The target was an HPr domain-containing protein from Planctomycetales: METGNQPKATRAVEVKNPQGLHLRPGEAFARTASEFKSTIEVISGDRRVDGKSLLDIATLGASQGTQLEIEAHGPDAEVAVEVLAKIVETTSVDELTKEP

The starting antibody Fv (chains H: and L:, each numbered sequentially, with target residues unprefixed) was: VH: QVQLTESGPGLVAPSQSLSITCTVSGFSLTDYNVHWVRQPPGKGLEWLVVITEDGTPYYNSALKSRLSISKDNSKSQVFLKMNSLQTDDTAMYYCARLGLKVYWGQGTTLTVSS VL: DIELTQSPATLSVTPGDSVSLSCRASQSISLFLHWYQQKSHESPRLLIKYAKQLVSGIPSRFSGSGSGTDFTLSINSVETEDFGMYFCQQNYDVPWTFGGGTKLEIK

All structures and binding effects here were computed, and only experiments could confirm them.

L:Phe32 to Lys was likely a major setback. The phenylalanine had rested against Glu82, Val83 and Lys86 on a target helix, and the variant could not be placed reliably. Losing the ring and adding a positive charge near Lys86 may both have hurt.

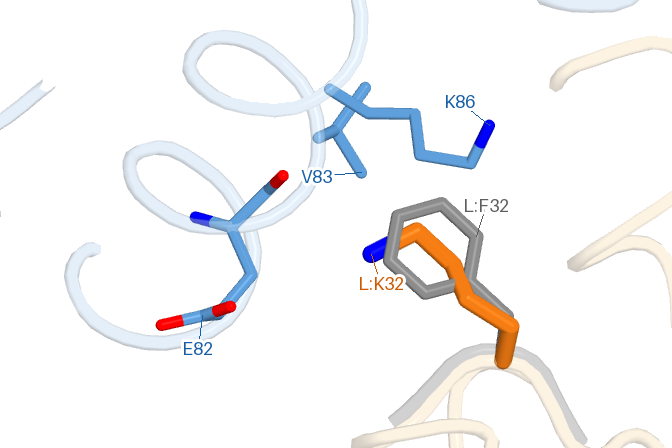
L:Phe32 to Lys is overlaid on the parent's pose beside Glu82, Val83 and Lys86, with the old side chain gray, the new one orange and target residues blue. Throughout, dashed lines are the polar contacts of just the one model drawn; only those that persist from model to model count as bonds in the text.

Next to the parent, the variant with H:Lys101 to His, L:Gln53 to Trp, L:Tyr92 to Gln and L:Val94 to Phe was predicted to bind worse. The histidine gained a hydrogen bond to Glu35, and the tryptophan reached Phe36 as well as Val79. However, L:Gln92 lost the tyrosine's packing and backbone hydrogen bond with Lys86, and L:Phe94 left Leu96. These losses may have outweighed the gains.

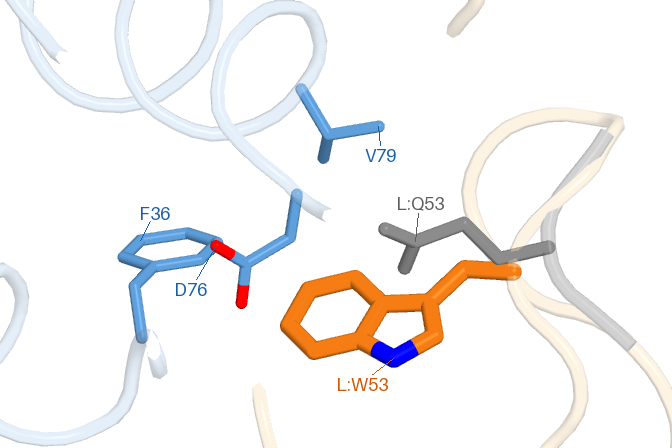
L:Gln53 to Trp is shown with Phe36, Asp76 and Val79.

With L:Tyr50 to Phe and L:Gln53 to His, the binder's modelled hold on the target was much weaker. Both original residues had leaned on Val79, and the tyrosine also on Val83. No dependable complex emerged, and the effect of removing the hydroxyl could not be separated from that of adding the histidine.

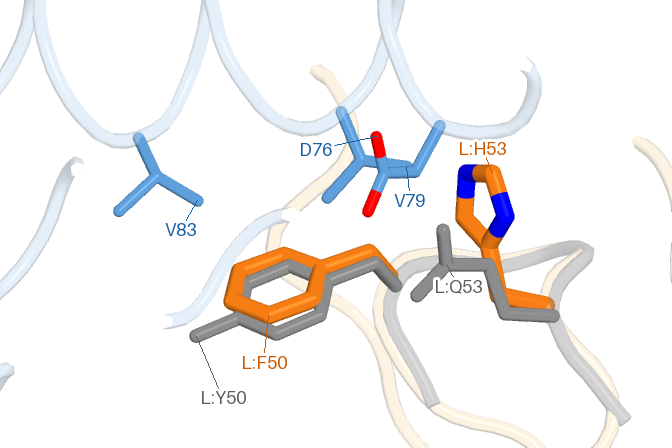
L:Tyr50 to Phe and L:Gln53 to His are overlaid on the parent's pose near Asp76, Val79 and Val83.

Combining H:Tyr32 to Arg, H:Thr52 to His, H:Leu100 to Val and L:Phe32 to Tyr was likely a large step backward. In the parent, H:Tyr32 met Glu99 and Pro100, H:Leu100 met Glu35 and Phe36, and L:Phe32 lay on the Glu82 helix, while H:Thr52 had no lasting contact. Three contact patches changed at once, and the variant's position was too uncertain to suggest which mattered.

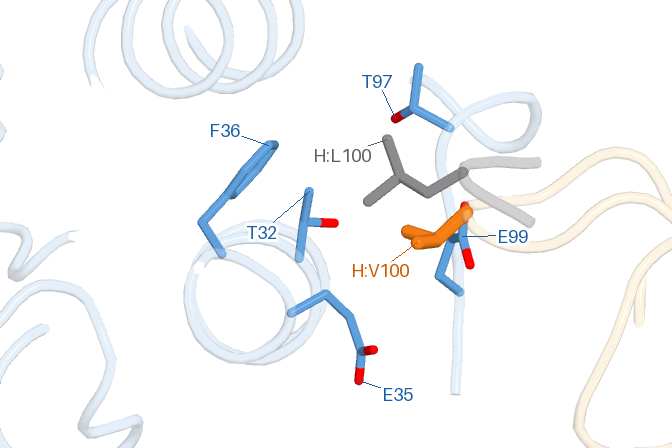
H:Leu100 to Val is overlaid on the parent's pose near Thr32, Glu35 and Phe36.

Compared with the parent, the H:Lys101 to Asn and L:Tyr92 to Gln variant was predicted to bind far worse. The lysine had only grazed Glu35, whereas the tyrosine had lain against Lys86 and made a backbone hydrogen bond to it. Losing either the ring or the charge could have mattered, but there was no trustworthy structure to consult.

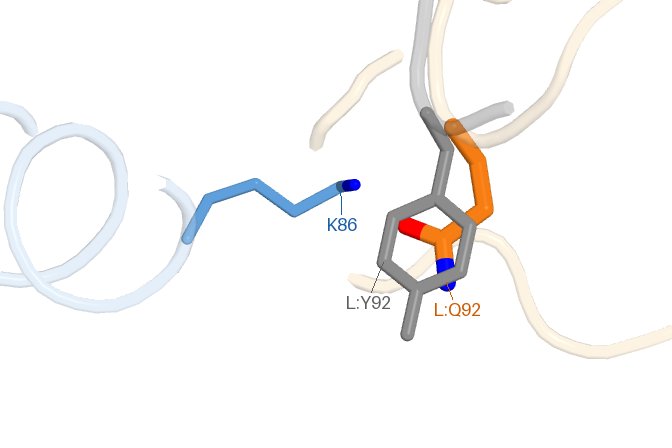
L:Tyr92 to Gln is overlaid on the parent's pose beside Lys86.

In the L:Gln53 to Phe variant, the computed hold was weaker. Glutamine had sat against Val79, and with phenylalanine the binding arrangement became uncertain. A rigid aromatic ring may have fitted this spot poorly, despite its hydrophobic neighbor.

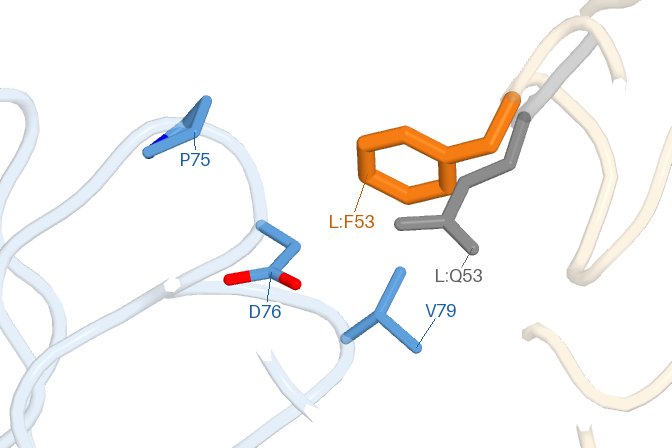
L:Gln53 to Phe is shown with Pro75, Asp76 and Val79.

H:Gly99 to Tyr was likely a wash. Where glycine had merely brushed Glu99, tyrosine hydrogen-bonded to Thr32 and pressed against Thr32 and Pro100. The binder also shifted, and L:Ser30 lost its hydrogen bond to Glu82, perhaps cancelling the gain. The starting design remained the parent.

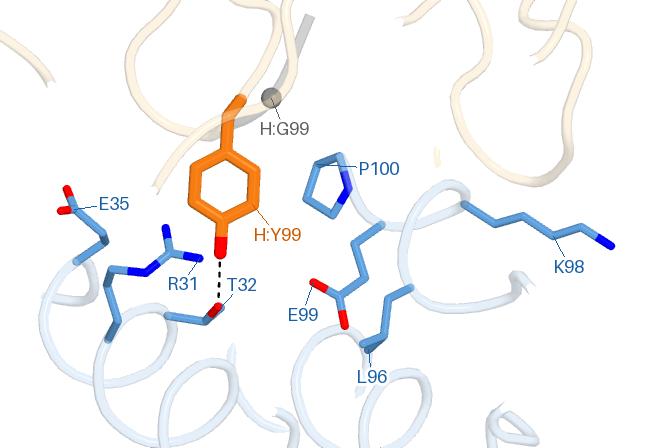
H:Gly99 to Tyr is shown with Thr32, Glu99 and Pro100.

Next to the parent, the H:Tyr58 to Ile and L:Trp96 to Tyr variant was predicted to bind far better. Neither residue at H:58 touched the target consistently, and the change at L:96 exchanged packing against the target's Leu96 for a faint contact with Glu99. The binder moved, bringing L:Leu31 onto Val79. Smaller side chains may have let it settle more comfortably, though the contacts hardly explained so large a gain. Both mutations were carried forward.

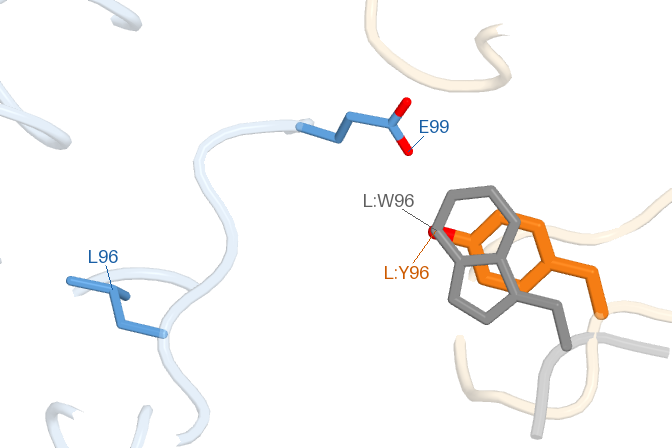
L:Trp96 to Tyr is shown with the target's Leu96 and Glu99.

With H:Leu100 to Phe and L:Tyr92 to Asp, the expected hold was weaker than the new parent's. The phenylalanine kept Glu35 and Phe36 but lost Pro100. The aspartate kept the backbone hydrogen bond to Lys86 and replaced aromatic packing with a salt bridge. Elsewhere, H:Tyr32 gained Glu99 and L:Tyr96 gained Leu96, while H:Glu53 left Lys98. Surface salt bridges compete with water, so this one may not have repaid the lost packing.

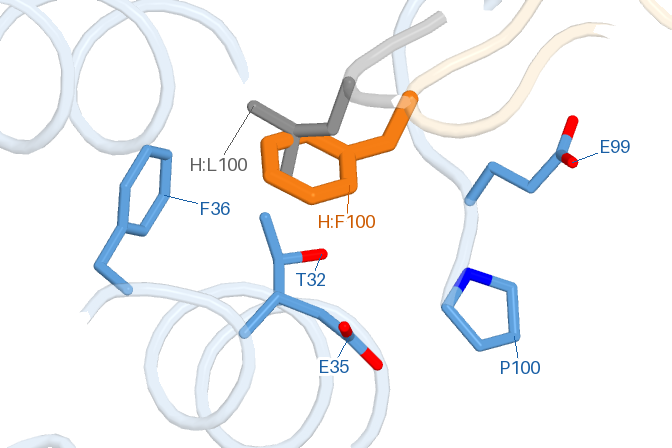
H:Leu100 to Phe is shown with Glu35, Phe36 and Pro100.

Together, H:Arg97 to Lys, L:Phe32 to Gln, L:Tyr92 to Leu and L:Tyr96 to Phe were likely a setback. The binder adopted a different pose: L:Gln32 hydrogen-bonded to the backbone of the target's Lys52 and met Leu54, L:Leu92 skimmed Leu54, and L:Phe96 lay against Leu55. H:Lys97 lacked the arginine's slight contact with Glu99. Removing both rings that had flanked Lys86 plausibly released the binder from its original site.

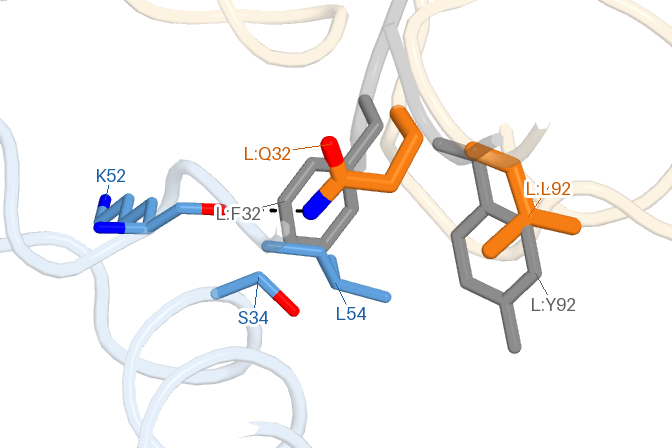
L:Phe32 to Gln and L:Tyr92 to Leu are shown near the target's Ser34, Lys52 and Leu54, with the parent overlaid on the variant's pose.

The H:Leu100 to Val and L:Asp93 to Ser variant was predicted to bind about as well as the parent. The shorter valine lost Phe36 but kept Glu35 and Pro100, adding a main-chain hydrogen bond with the latter. H:Asp54 gained packing and a salt bridge with Arg24, and neither residue at L:93 made steady contact. Gains and losses apparently balanced, and the parent was retained.

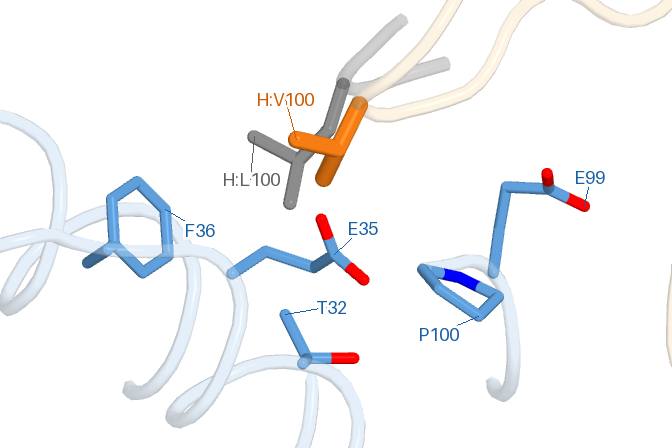
H:Leu100 to Val is shown with Glu35, Phe36 and Pro100.

In the H:Gly99 to Asp and L:Leu31 to Pro variant, the modelled hold was much weaker. Proline touched Glu82 in place of the leucine's Glu78 and Val79, and aspartate lost the glycine's fleeting contacts with Glu99 and Pro100. The binder shifted, separating H:Glu53 from Lys98 and H:Leu100 from Pro100, and breaking the hydrogen bond from L:Ser30 to Glu82. Repulsion from Glu99 and a loop constrained by proline were both possible causes.

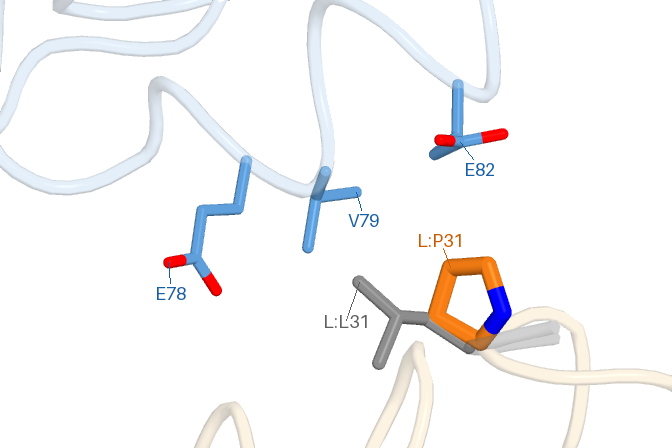
L:Leu31 to Pro is shown with Glu78, Val79 and Glu82.

The combination of H:Thr56 to His, L:Phe32 to Glu, L:Lys52 to Leu and L:Gln53 to Tyr was likely a severe setback. H:Thr56 had made no regular contact, but the other mutations removed the ring on the Glu82 helix, the salt bridge to Glu78 and the glutamine against Val79. No convincing pose was found. Making the binder more negative opposite two glutamates probably contributed.

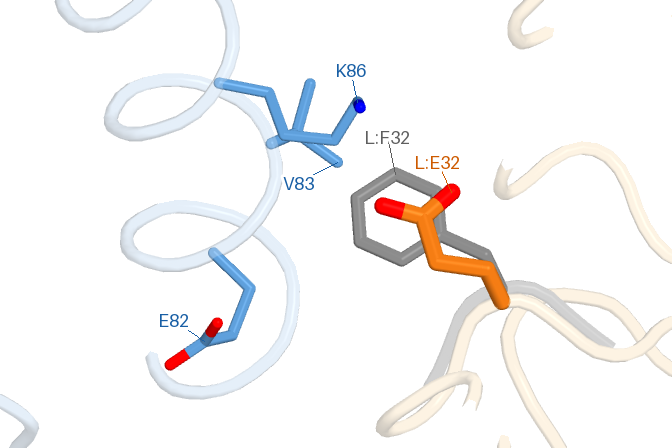
L:Phe32 to Glu is overlaid on the parent's pose beside Glu82, Val83 and Lys86.

Next to the parent, the L:Gln53 to Leu variant was predicted to bind better. Leucine kept the contact with Val79 and added Asp76, although H:Glu53 came away from Lys98. Since phenylalanine had fared poorly here in an earlier parent, the site seemed to suit a nonpolar side chain of moderate size. This variant became the parent.

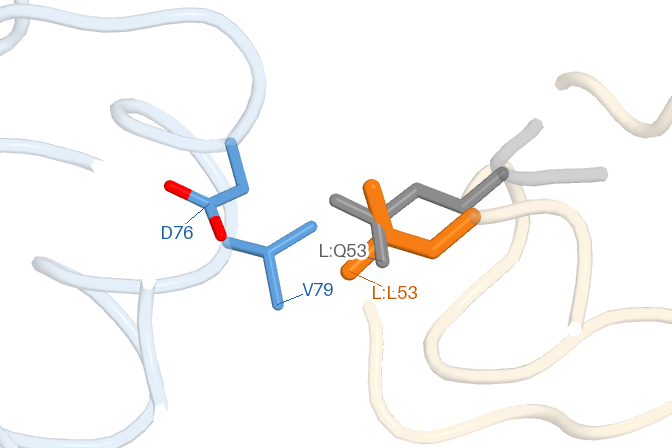
L:Gln53 to Leu is shown with Asp76 and Val79.

With H:Asp31 to Val and L:Lys52 to Tyr, the computed hold was far weaker. Tyrosine preserved the lysine's packing against Val79 but not its salt bridge to Glu78. Valine lost the aspartate's marginal contact with Arg31, and the binder shifted. Each mutation removed a charge that had faced an opposite one, which may explain the drop.

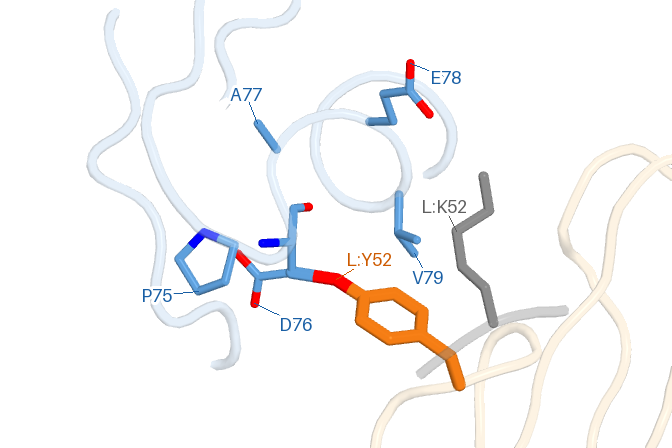
L:Lys52 to Tyr is shown with Asp76, Glu78 and Val79.

Changing H:Thr52 to Val, H:Asp54 to Glu, L:Tyr50 to Glu and L:Tyr96 to Gly was likely a large setback. The two heavy-chain residues had only brushed Leu96 and Arg24, respectively, but L:Tyr50 had covered Val79 and Val83, and L:Tyr96 had met Leu96. The variant had no well-defined placement. A charge against two valines and a gap left by glycine could each have been costly.

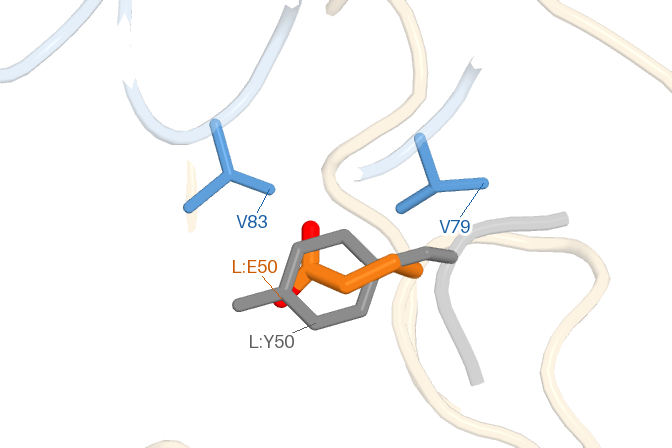
L:Tyr50 to Glu is overlaid on the parent's pose beside Val79 and Val83.

Relative to the parent, the variant with H:Val34 to Ile, H:Thr56 to Ser, L:Ile29 to Val and L:Asn91 to Asp was predicted to bind better. None of these positions had made steady contact, and only L:Asp91 now did, through a backbone hydrogen bond to Lys98. Elsewhere, L:Phe32 reached Lys98, and backbone hydrogen bonds formed from H:Asp31 to Arg31 and from H:Leu100 to Glu99, while L:Ser30 lost its bond to Glu82. Subtle loop adjustments may have helped, but no single mutation could be credited. All four were kept.

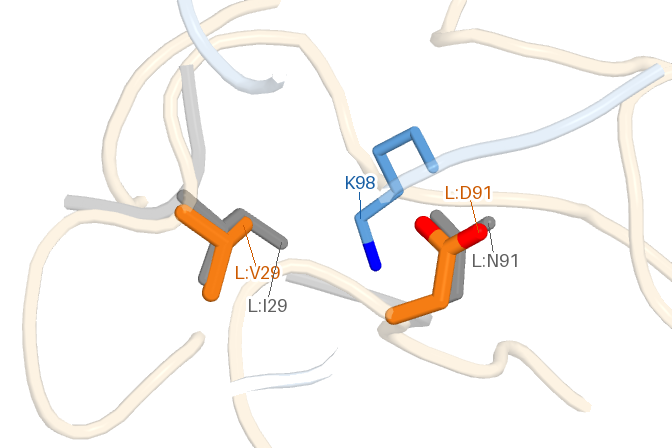
L:Asn91 to Asp and L:Ile29 to Val are shown with Lys98.

That variant was the best overall and was predicted to bind far better than the start. It carried H:Val34 to Ile, H:Thr56 to Ser, H:Tyr58 to Ile, L:Ile29 to Val, L:Gln53 to Leu, L:Asn91 to Asp and L:Trp96 to Tyr: VH: QVQLTESGPGLVAPSQSLSITCTVSGFSLTDYNIHWVRQPPGKGLEWLVVITEDGSPIYNSALKSRLSISKDNSKSQVFLKMNSLQTDDTAMYYCARLGLKVYWGQGTTLTVSS VL: DIELTQSPATLSVTPGDSVSLSCRASQSVSLFLHWYQQKSHESPRLLIKYAKLLVSGIPSRFSGSGSGTDFTLSINSVETEDFGMYFCQQDYDVPYTFGGGTKLEIK

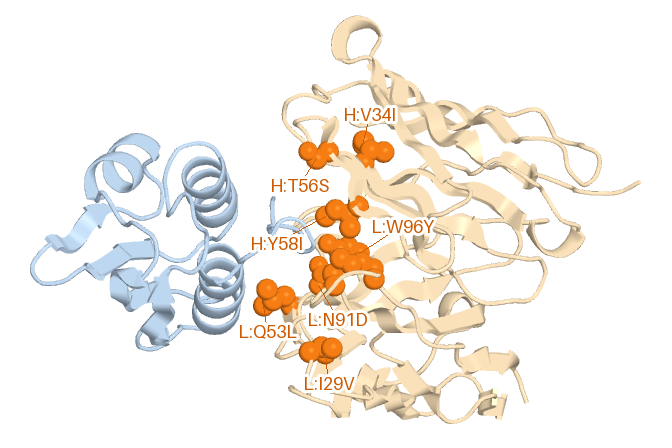
The final complex is shown with the target pale blue, the binder pale orange and side chains that differ from the start as orange spheres.

The predictions favored a light chain that covered the target helix from Glu78 to Lys86, with aromatic rings at L:Phe32, L:Tyr50 and L:Tyr92, leucines at L:31 and L:53 around Val79, and a positive L:Lys52 opposite Glu78. On the heavy chain, they favored an aliphatic residue at H:100 near Glu35 and Pro100, and the final model paired H:Lys101 with Glu35 and H:Glu53 with Arg24. The target's tail was held by H:Val50, H:Ile58, L:Val94 and L:Tyr96 around Leu96, and by hydrogen bonds to Lys98 and Glu99.

Single mutations argued against lysine at L:32 and phenylalanine at L:53. Less directly, the predictions for combined mutations disfavored acids at L:32, L:50 or H:99, proline at L:31, and loss of the L:52 charge or the L:92 ring. Added contacts did not reliably improve predicted binding when existing ones were given up in exchange.